Substitutions in a minibinder against an Immunity protein 35 domain-containing protein

The surface this binder covers consists of an exposed strand, a neighbouring helix and the loops beside them, with hydrophobic side chains bordered by histidines, serines and arginines. It belongs to the Immunity protein 35 domain-containing protein of Carbonactinospora thermoautotrophica.

Target sequence: MEIGVNHRPEPVSASVAEEATRNPFLPATEEEYLAELRDISVSCAPRRFTLCEIDRELQDGWVFGWGLAFEDNAVLFRPGDHHVTGVFQSAESALRLFSSSRNLHLVWIDPEPAPEAVTA

Starting binder sequence: SNYTYYYVFIVEDDPEGNIKIIVFLFQFDPKGNYTVRTKIAVVSDIKDAEKMLERLISELEEEAQ

All structures and binding outcomes here are computational estimates, and none has been measured.

The binder has 65 residues, so any higher number belongs to the target. Its first strand pairs with the target's strand through backbone hydrogen bonds from Y7, F9 and V11, while its helix lays I46, E50 and L53 against the target's helix. Each candidate is made from the best design so far, called the parent, and compared with it.

Q: What happens with Y6T and E12L?

A: Predicted affinity decreases. In the parent's first strand, Y6 rests on target H83 and E12 grazes target Q89. The candidate cannot be placed reliably on the target, so its contacts do not explain the loss.

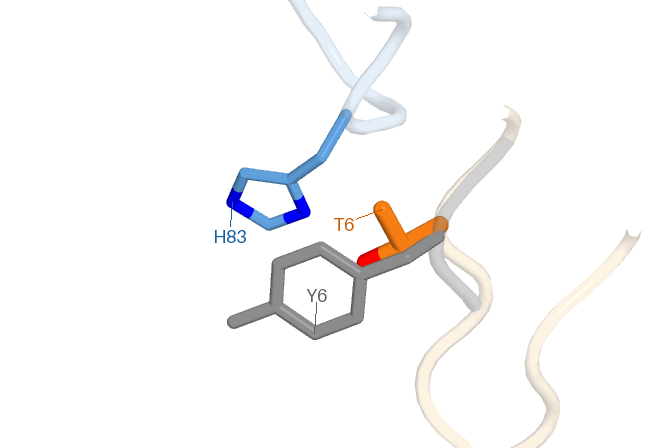
Y6T beside target H83, with the old side chain in gray, the new in orange and the target in blue. Dashes in these pictures mark polar contacts in a single prediction; the text goes by what most predictions agree on, which may be fewer bonds.

Q: How does the binder fare with Y7F and V11A?

A: It is predicted to bind more weakly. Y7 lies against target H82 and V84, and V11 against target F88 and L97. Removing a hydroxyl from one or hydrophobic bulk from the other could be responsible, but no dependable model of the complex emerges.

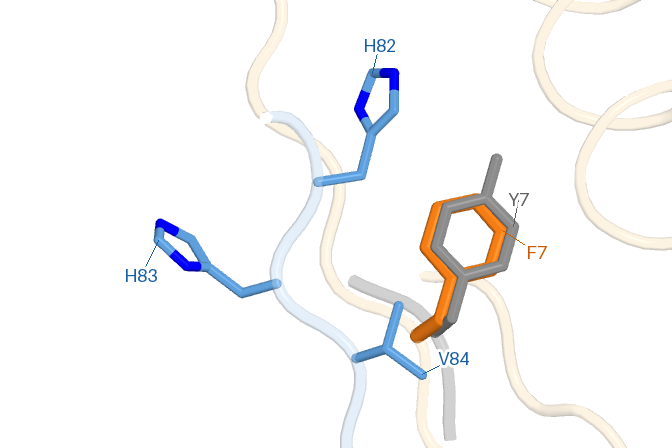
Y7F with target H82, H83 and V84.

Q: What do D13S and E50Y do together?

A: They are expected to reduce affinity. Strand residue D13 forms a salt bridge with target R96, and helix residue E50 forms one with target R102. The new arrangement is uncertain, but neither replacement offers these arginines a negative charge.

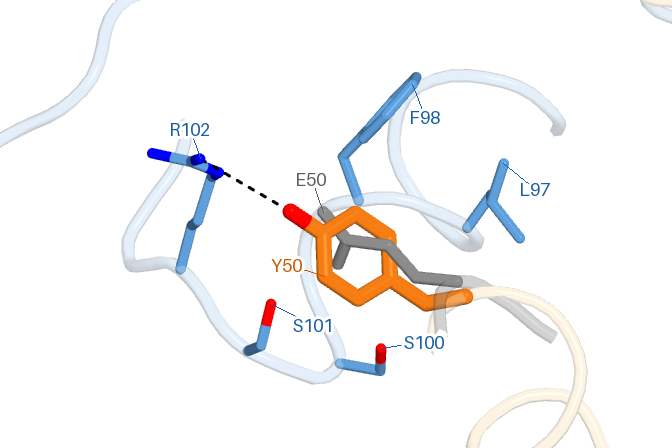
E50Y with target F98, S101 and R102.

Q: What about Y5L alone?

A: It is predicted to be harmless, and the parent stays. Early in the first strand, Y5 only brushes target H82 and H83. Leucine settles against H82, and binder E50 gains a hydrogen bond to target S100, without an evident net benefit.

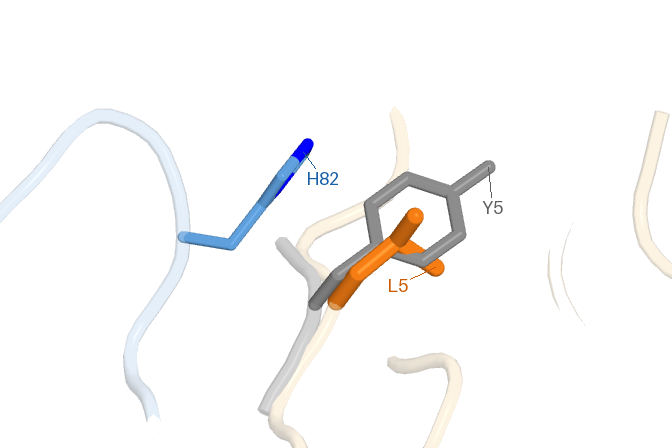
Y5L next to target H82.

Q: How do V8E and E50L compare with the parent?

A: The candidate is inferior by the score, with no trustworthy bound position. Strand residue V8 hardly reaches target T85, whereas E50 leans on target F98, hydrogen bonds to S101 and pairs with R102. Leucine cannot make those polar contacts, although the new charge at position 8 may also matter.

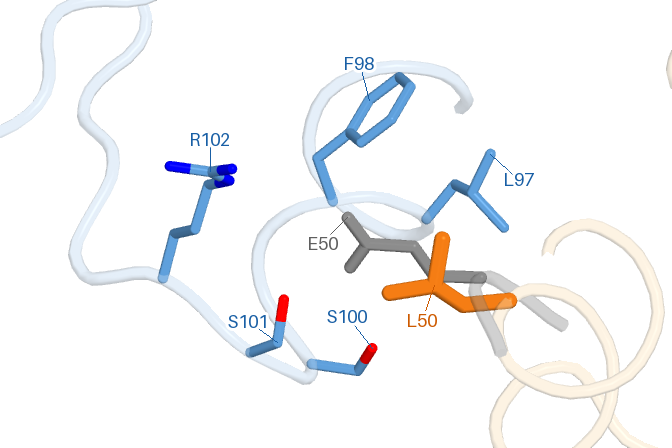
E50L with target F98, S101 and R102.

Q: What follows from I10A with A49I?

A: Predicted affinity decreases sharply. I10 on the strand covers target V87, and A49 on the helix skims target L97. Alanine may give up useful packing, or the branched isoleucine may fit poorly; without a reliable complex, the cause stays open.

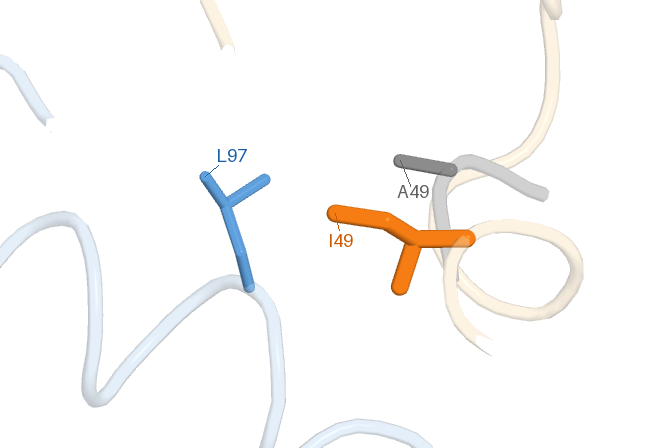
A49I near target L97.

Q: And I10H with K47A?

A: Predicted affinity is essentially unchanged, and neither substitution is kept. Histidine lies on target V87 as isoleucine does, and helix position 47 stays in marginal contact with target S100. Position 10 apparently need not be strictly hydrophobic.

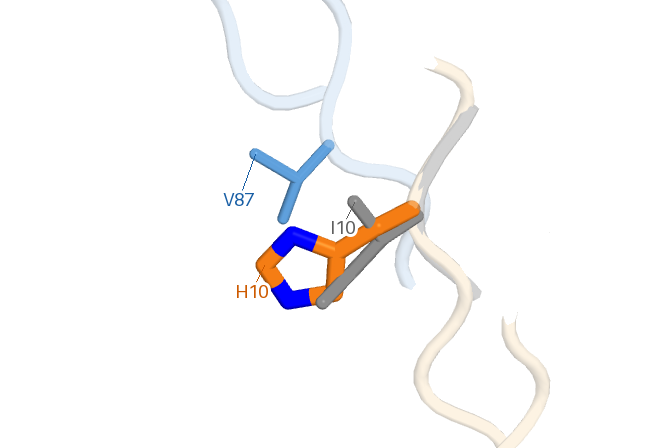
I10H beside target V87.

Q: What is the effect of V8N and F9R?

A: The pair is predicted to be very harmful and leaves the binding geometry unresolved. V8 is peripheral, but F9 lies across target V84, T85, G86, F88 and F98 at the middle of the paired strands. Putting a charge into that largely nonpolar patch is a plausible cause, though it is not tested separately.

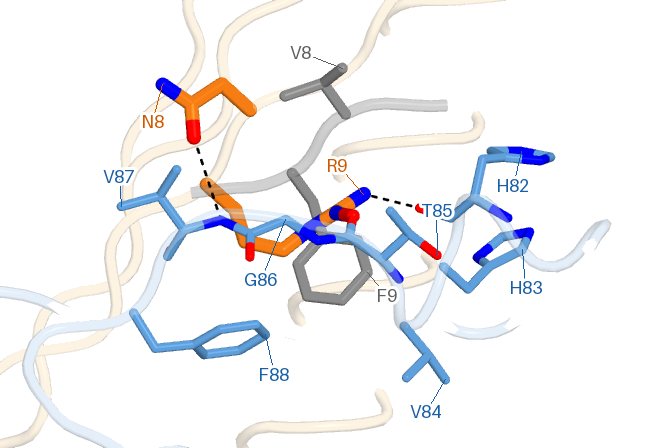
F9R and V8N along the target segment from H82 to F88.

Q: What does Y6T do by itself?

A: It is level with the parent by the score and is not carried forward. Threonine keeps only a faint contact with target H83, while binder Y5 comes to rest on target H82. The earlier loss with Y6T and E12L therefore seems to involve E12L, alone or in combination.

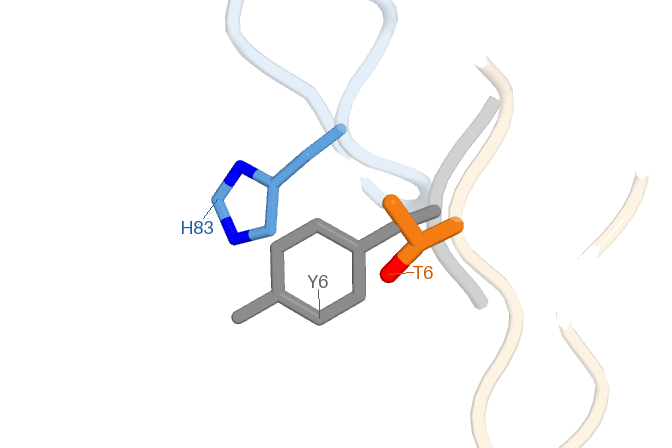
Y6T next to target H83.

Q: How does the strand respond to I10V and V11W?

A: The candidate is predicted to bind more weakly. In the parent, these positions meet target V87, F88 and L97. Tryptophan may be too large for the space between F88 and L97, and valine may cover V87 less well, but the modelled placement is too uncertain to tell.

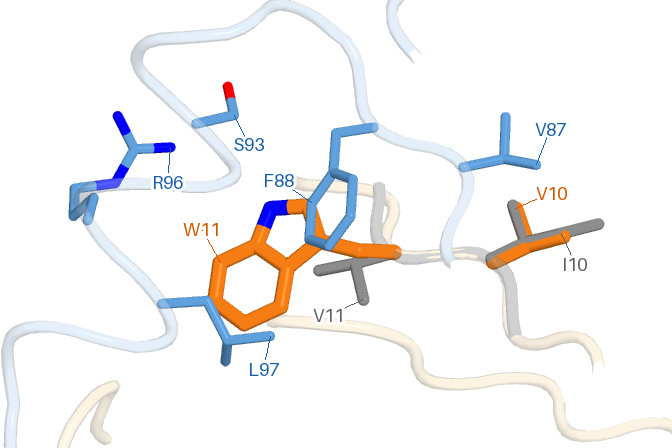
V11W and I10V with target V87, F88, R96 and L97.

Q: What comes of A49G and I57M in the helix?

A: Predicted affinity increases greatly, and this candidate becomes the parent. Glycine, like alanine, only skims target L97. Methionine just reaches target V84, where isoleucine has no steady target contact, and binder Y7 loses its packing against target H82. These small shifts do not explain so large a gain, and neither substitution can be credited alone.

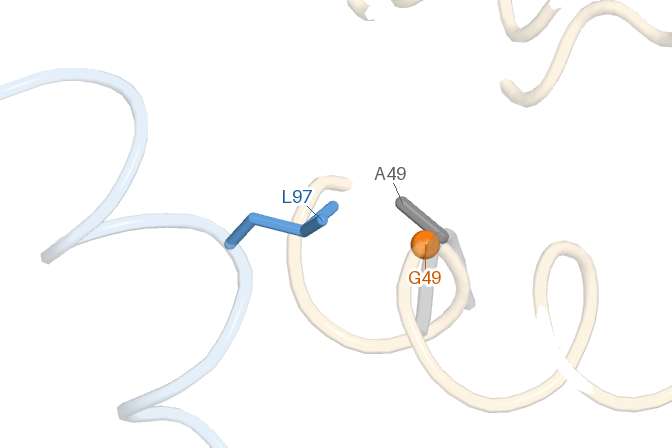
A49G near target L97.

Q: What happens with Y6H and D13K?

A: They are expected to reduce affinity. Histidine stays against target H83 and adds a hydrogen bond to T85, while binder Y5 gains contact with target H82. Lysine preserves the backbone hydrogen bond to target Q89 but loses the salt bridge to R96. A positive charge near that arginine may outweigh the additions.

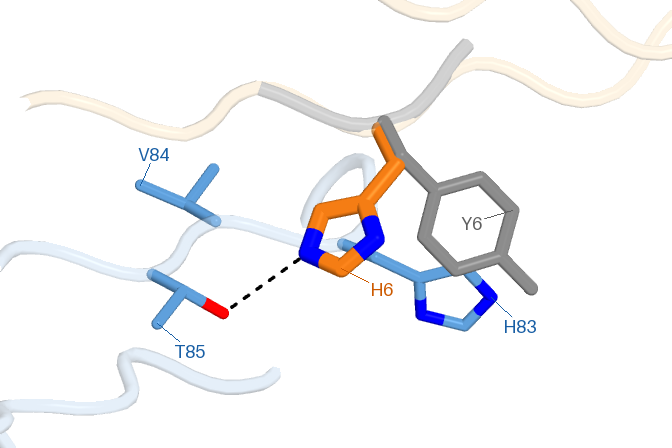
Y6H with target H83, V84 and T85.

Q: How do F9Q and I46P fare?

A: The candidate is far inferior by the score and has no convincing docked structure. Glutamine removes the aromatic ring lying over the target's strand. Proline replaces a side chain that sits on target R96 and L97, and it may also disturb the binder's helix. Either could be costly.

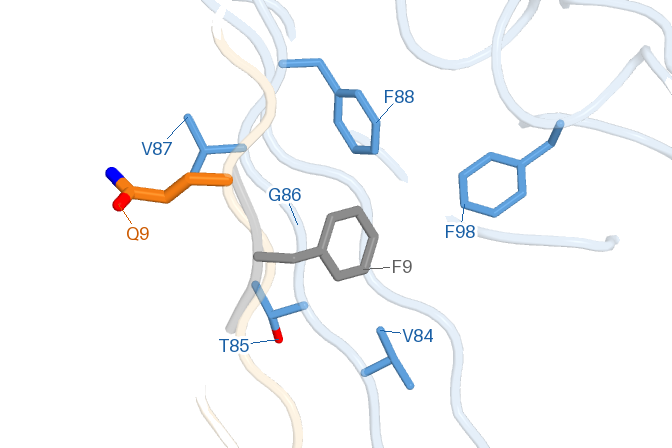
F9Q with target V84, G86, F88 and F98.

Q: What does E50Q do alone?

A: It is predicted to be harmful. Glutamine retains the packing on target F98 and the hydrogen bond to S101, but the salt bridge to R102 disappears. New contacts from binder Y5 and Y6 to target H82, H83 and T85 do not compensate. Because the two side chains have similar shapes, the result points to the value of the negative charge.

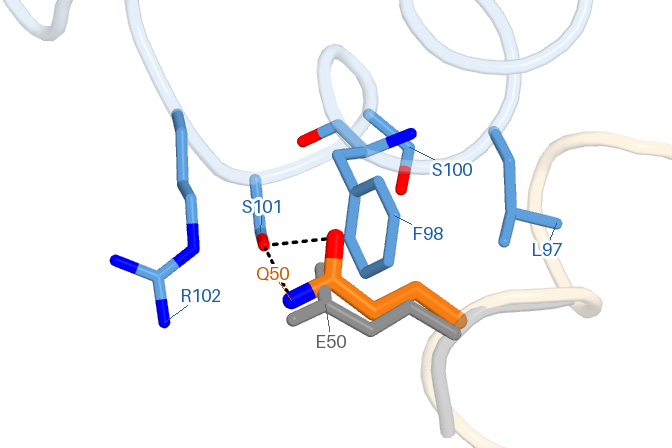
E50Q with target F98, S101 and R102.

Q: What about Y6H paired with K47Q?

A: Predicted affinity decreases. Histidine again adds a hydrogen bond to target T85, glutamine rests on target S100 as lysine does in this parent, and binder Y5 and Y7 gain packing against target H82. The contacts offer no clear reason for the decline. Y6H appears in both this pair and the one with D13K, but is never tested alone.

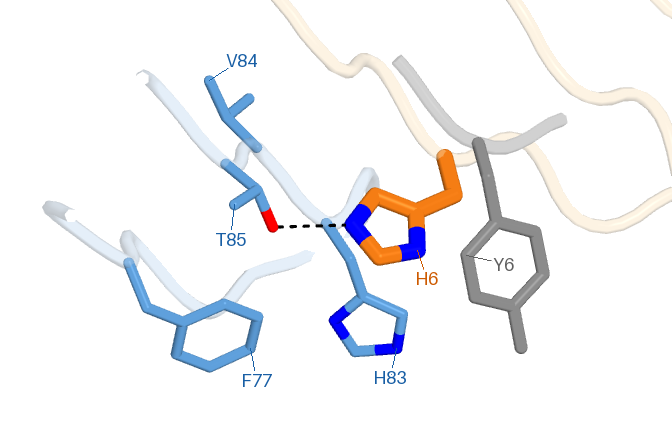
Y6H with target F77, H83, V84 and T85.

Q: Where do I10Y and E50F leave the design?

A: It is predicted to bind much more weakly, and its position on the target is unclear. Tyrosine puts a larger group where I10 meets target V87. Phenylalanine cannot reproduce the polar bonds from E50 to target S101 and R102, which fits the other losses involving position 50.

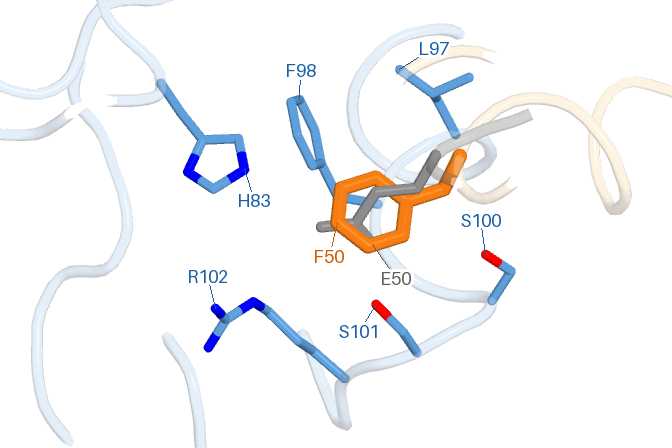
E50F with target F98, S101 and R102.

Q: What is the result of V11I and G49W?

A: The pair is expected to enhance affinity, and both substitutions pass into the new parent. I11 keeps the backbone hydrogen bond to target V87 and the packing on F88 and L97. Where glycine makes little contact, W49 spreads over target F88, L97 and F98 and hydrogen bonds to the backbone of L97. Binder I19 and I46 gain contact with target L97 and S100, respectively, while binder F9 and L53 give up target F98. Fuller coverage of this hydrophobic patch probably helps, though the share due to each substitution is unknown.

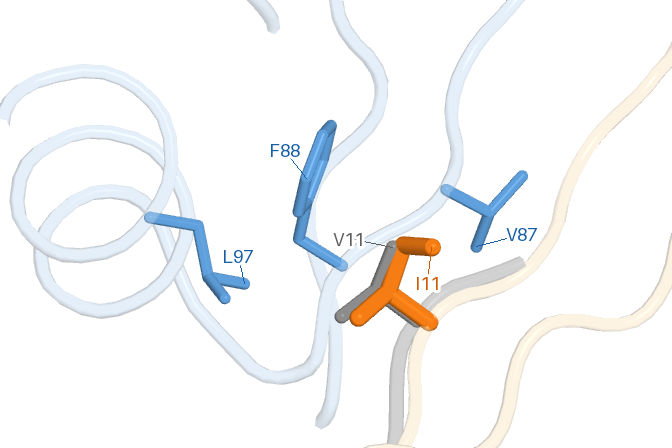
V11I with target V87, F88 and L97.

Q: How does F9Y compare?

A: It is predicted to bind more tightly and becomes the parent. Tyrosine covers target V84, T85, G86 and F88 just as phenylalanine does, with the same backbone hydrogen bonds to T85 and V87. The gain belongs to this substitution, but no new contact reveals what its hydroxyl contributes.

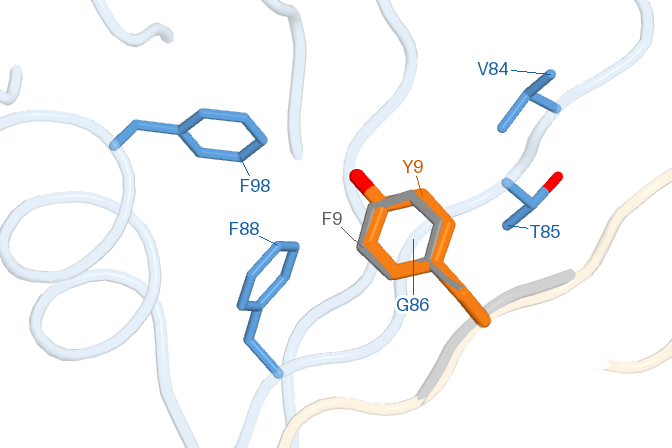
F9Y with target V84, T85, G86 and F88.

Q: What do Y9Q and E50L do together?

A: They are expected to reduce affinity severely, and the parent is retained. No reliable bound structure is obtained. The candidate lacks both the ring over the target's strand and the charge that pairs with target R102, and both losses may contribute.

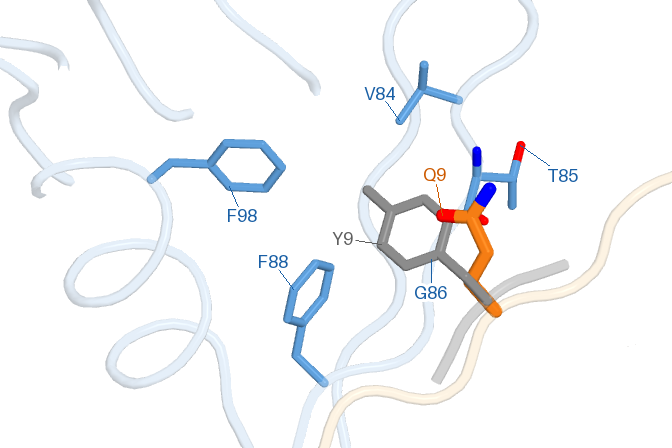
Y9Q with target V84, T85, G86 and F88.

The best design overall carries F9Y, V11I, A49W (by way of glycine) and I57M. It is far superior to the start by the score, and its interface is modelled with confidence, with M57 now lying against target V84.

Final binder sequence: SNYTYYYVYIIEDDPEGNIKIIVFLFQFDPKGNYTVRTKIAVVSDIKDWEKMLERLMSELEEEAQ

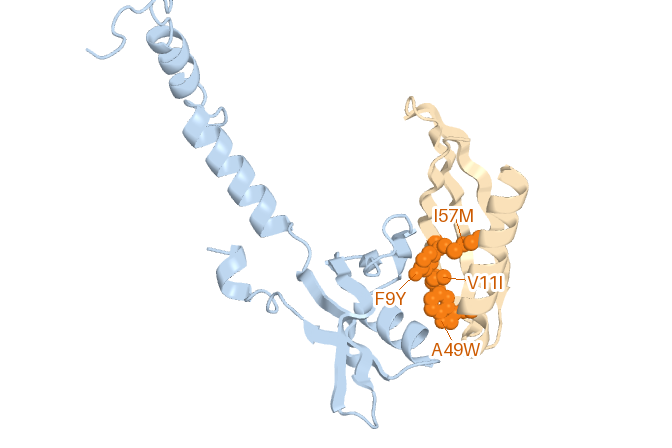
The whole final complex, with the target in pale blue, the binder in pale orange and the side chains that differ from the start as orange spheres.

For this target, the predictions favor a binder strand that pairs with the backbone of target H83, T85 and V87. On that strand they favor an aromatic ring at position 9, tyrosine above phenylalanine, and a medium-sized branched hydrophobic residue at 11, facing target F88 and L97. On the helix, the best combination has isoleucine at 46, tryptophan at 49 over target F88, L97 and F98, and methionine at 57 against target V84, although none of these is tested alone. Acidic residues at 13 and 50 meet target R96 and R102, with the clearest evidence for glutamate at 50.

Binder positions 5, 6, 10 and 47 tolerate some replacements. The predictions argue against removing the charge at 50 and, from paired substitutions only, against losing the acid at 13, placing arginine or glutamine at 9, or making position 11 very small or very large. Extra contacts around target H82 and H83 bring no evident predicted benefit.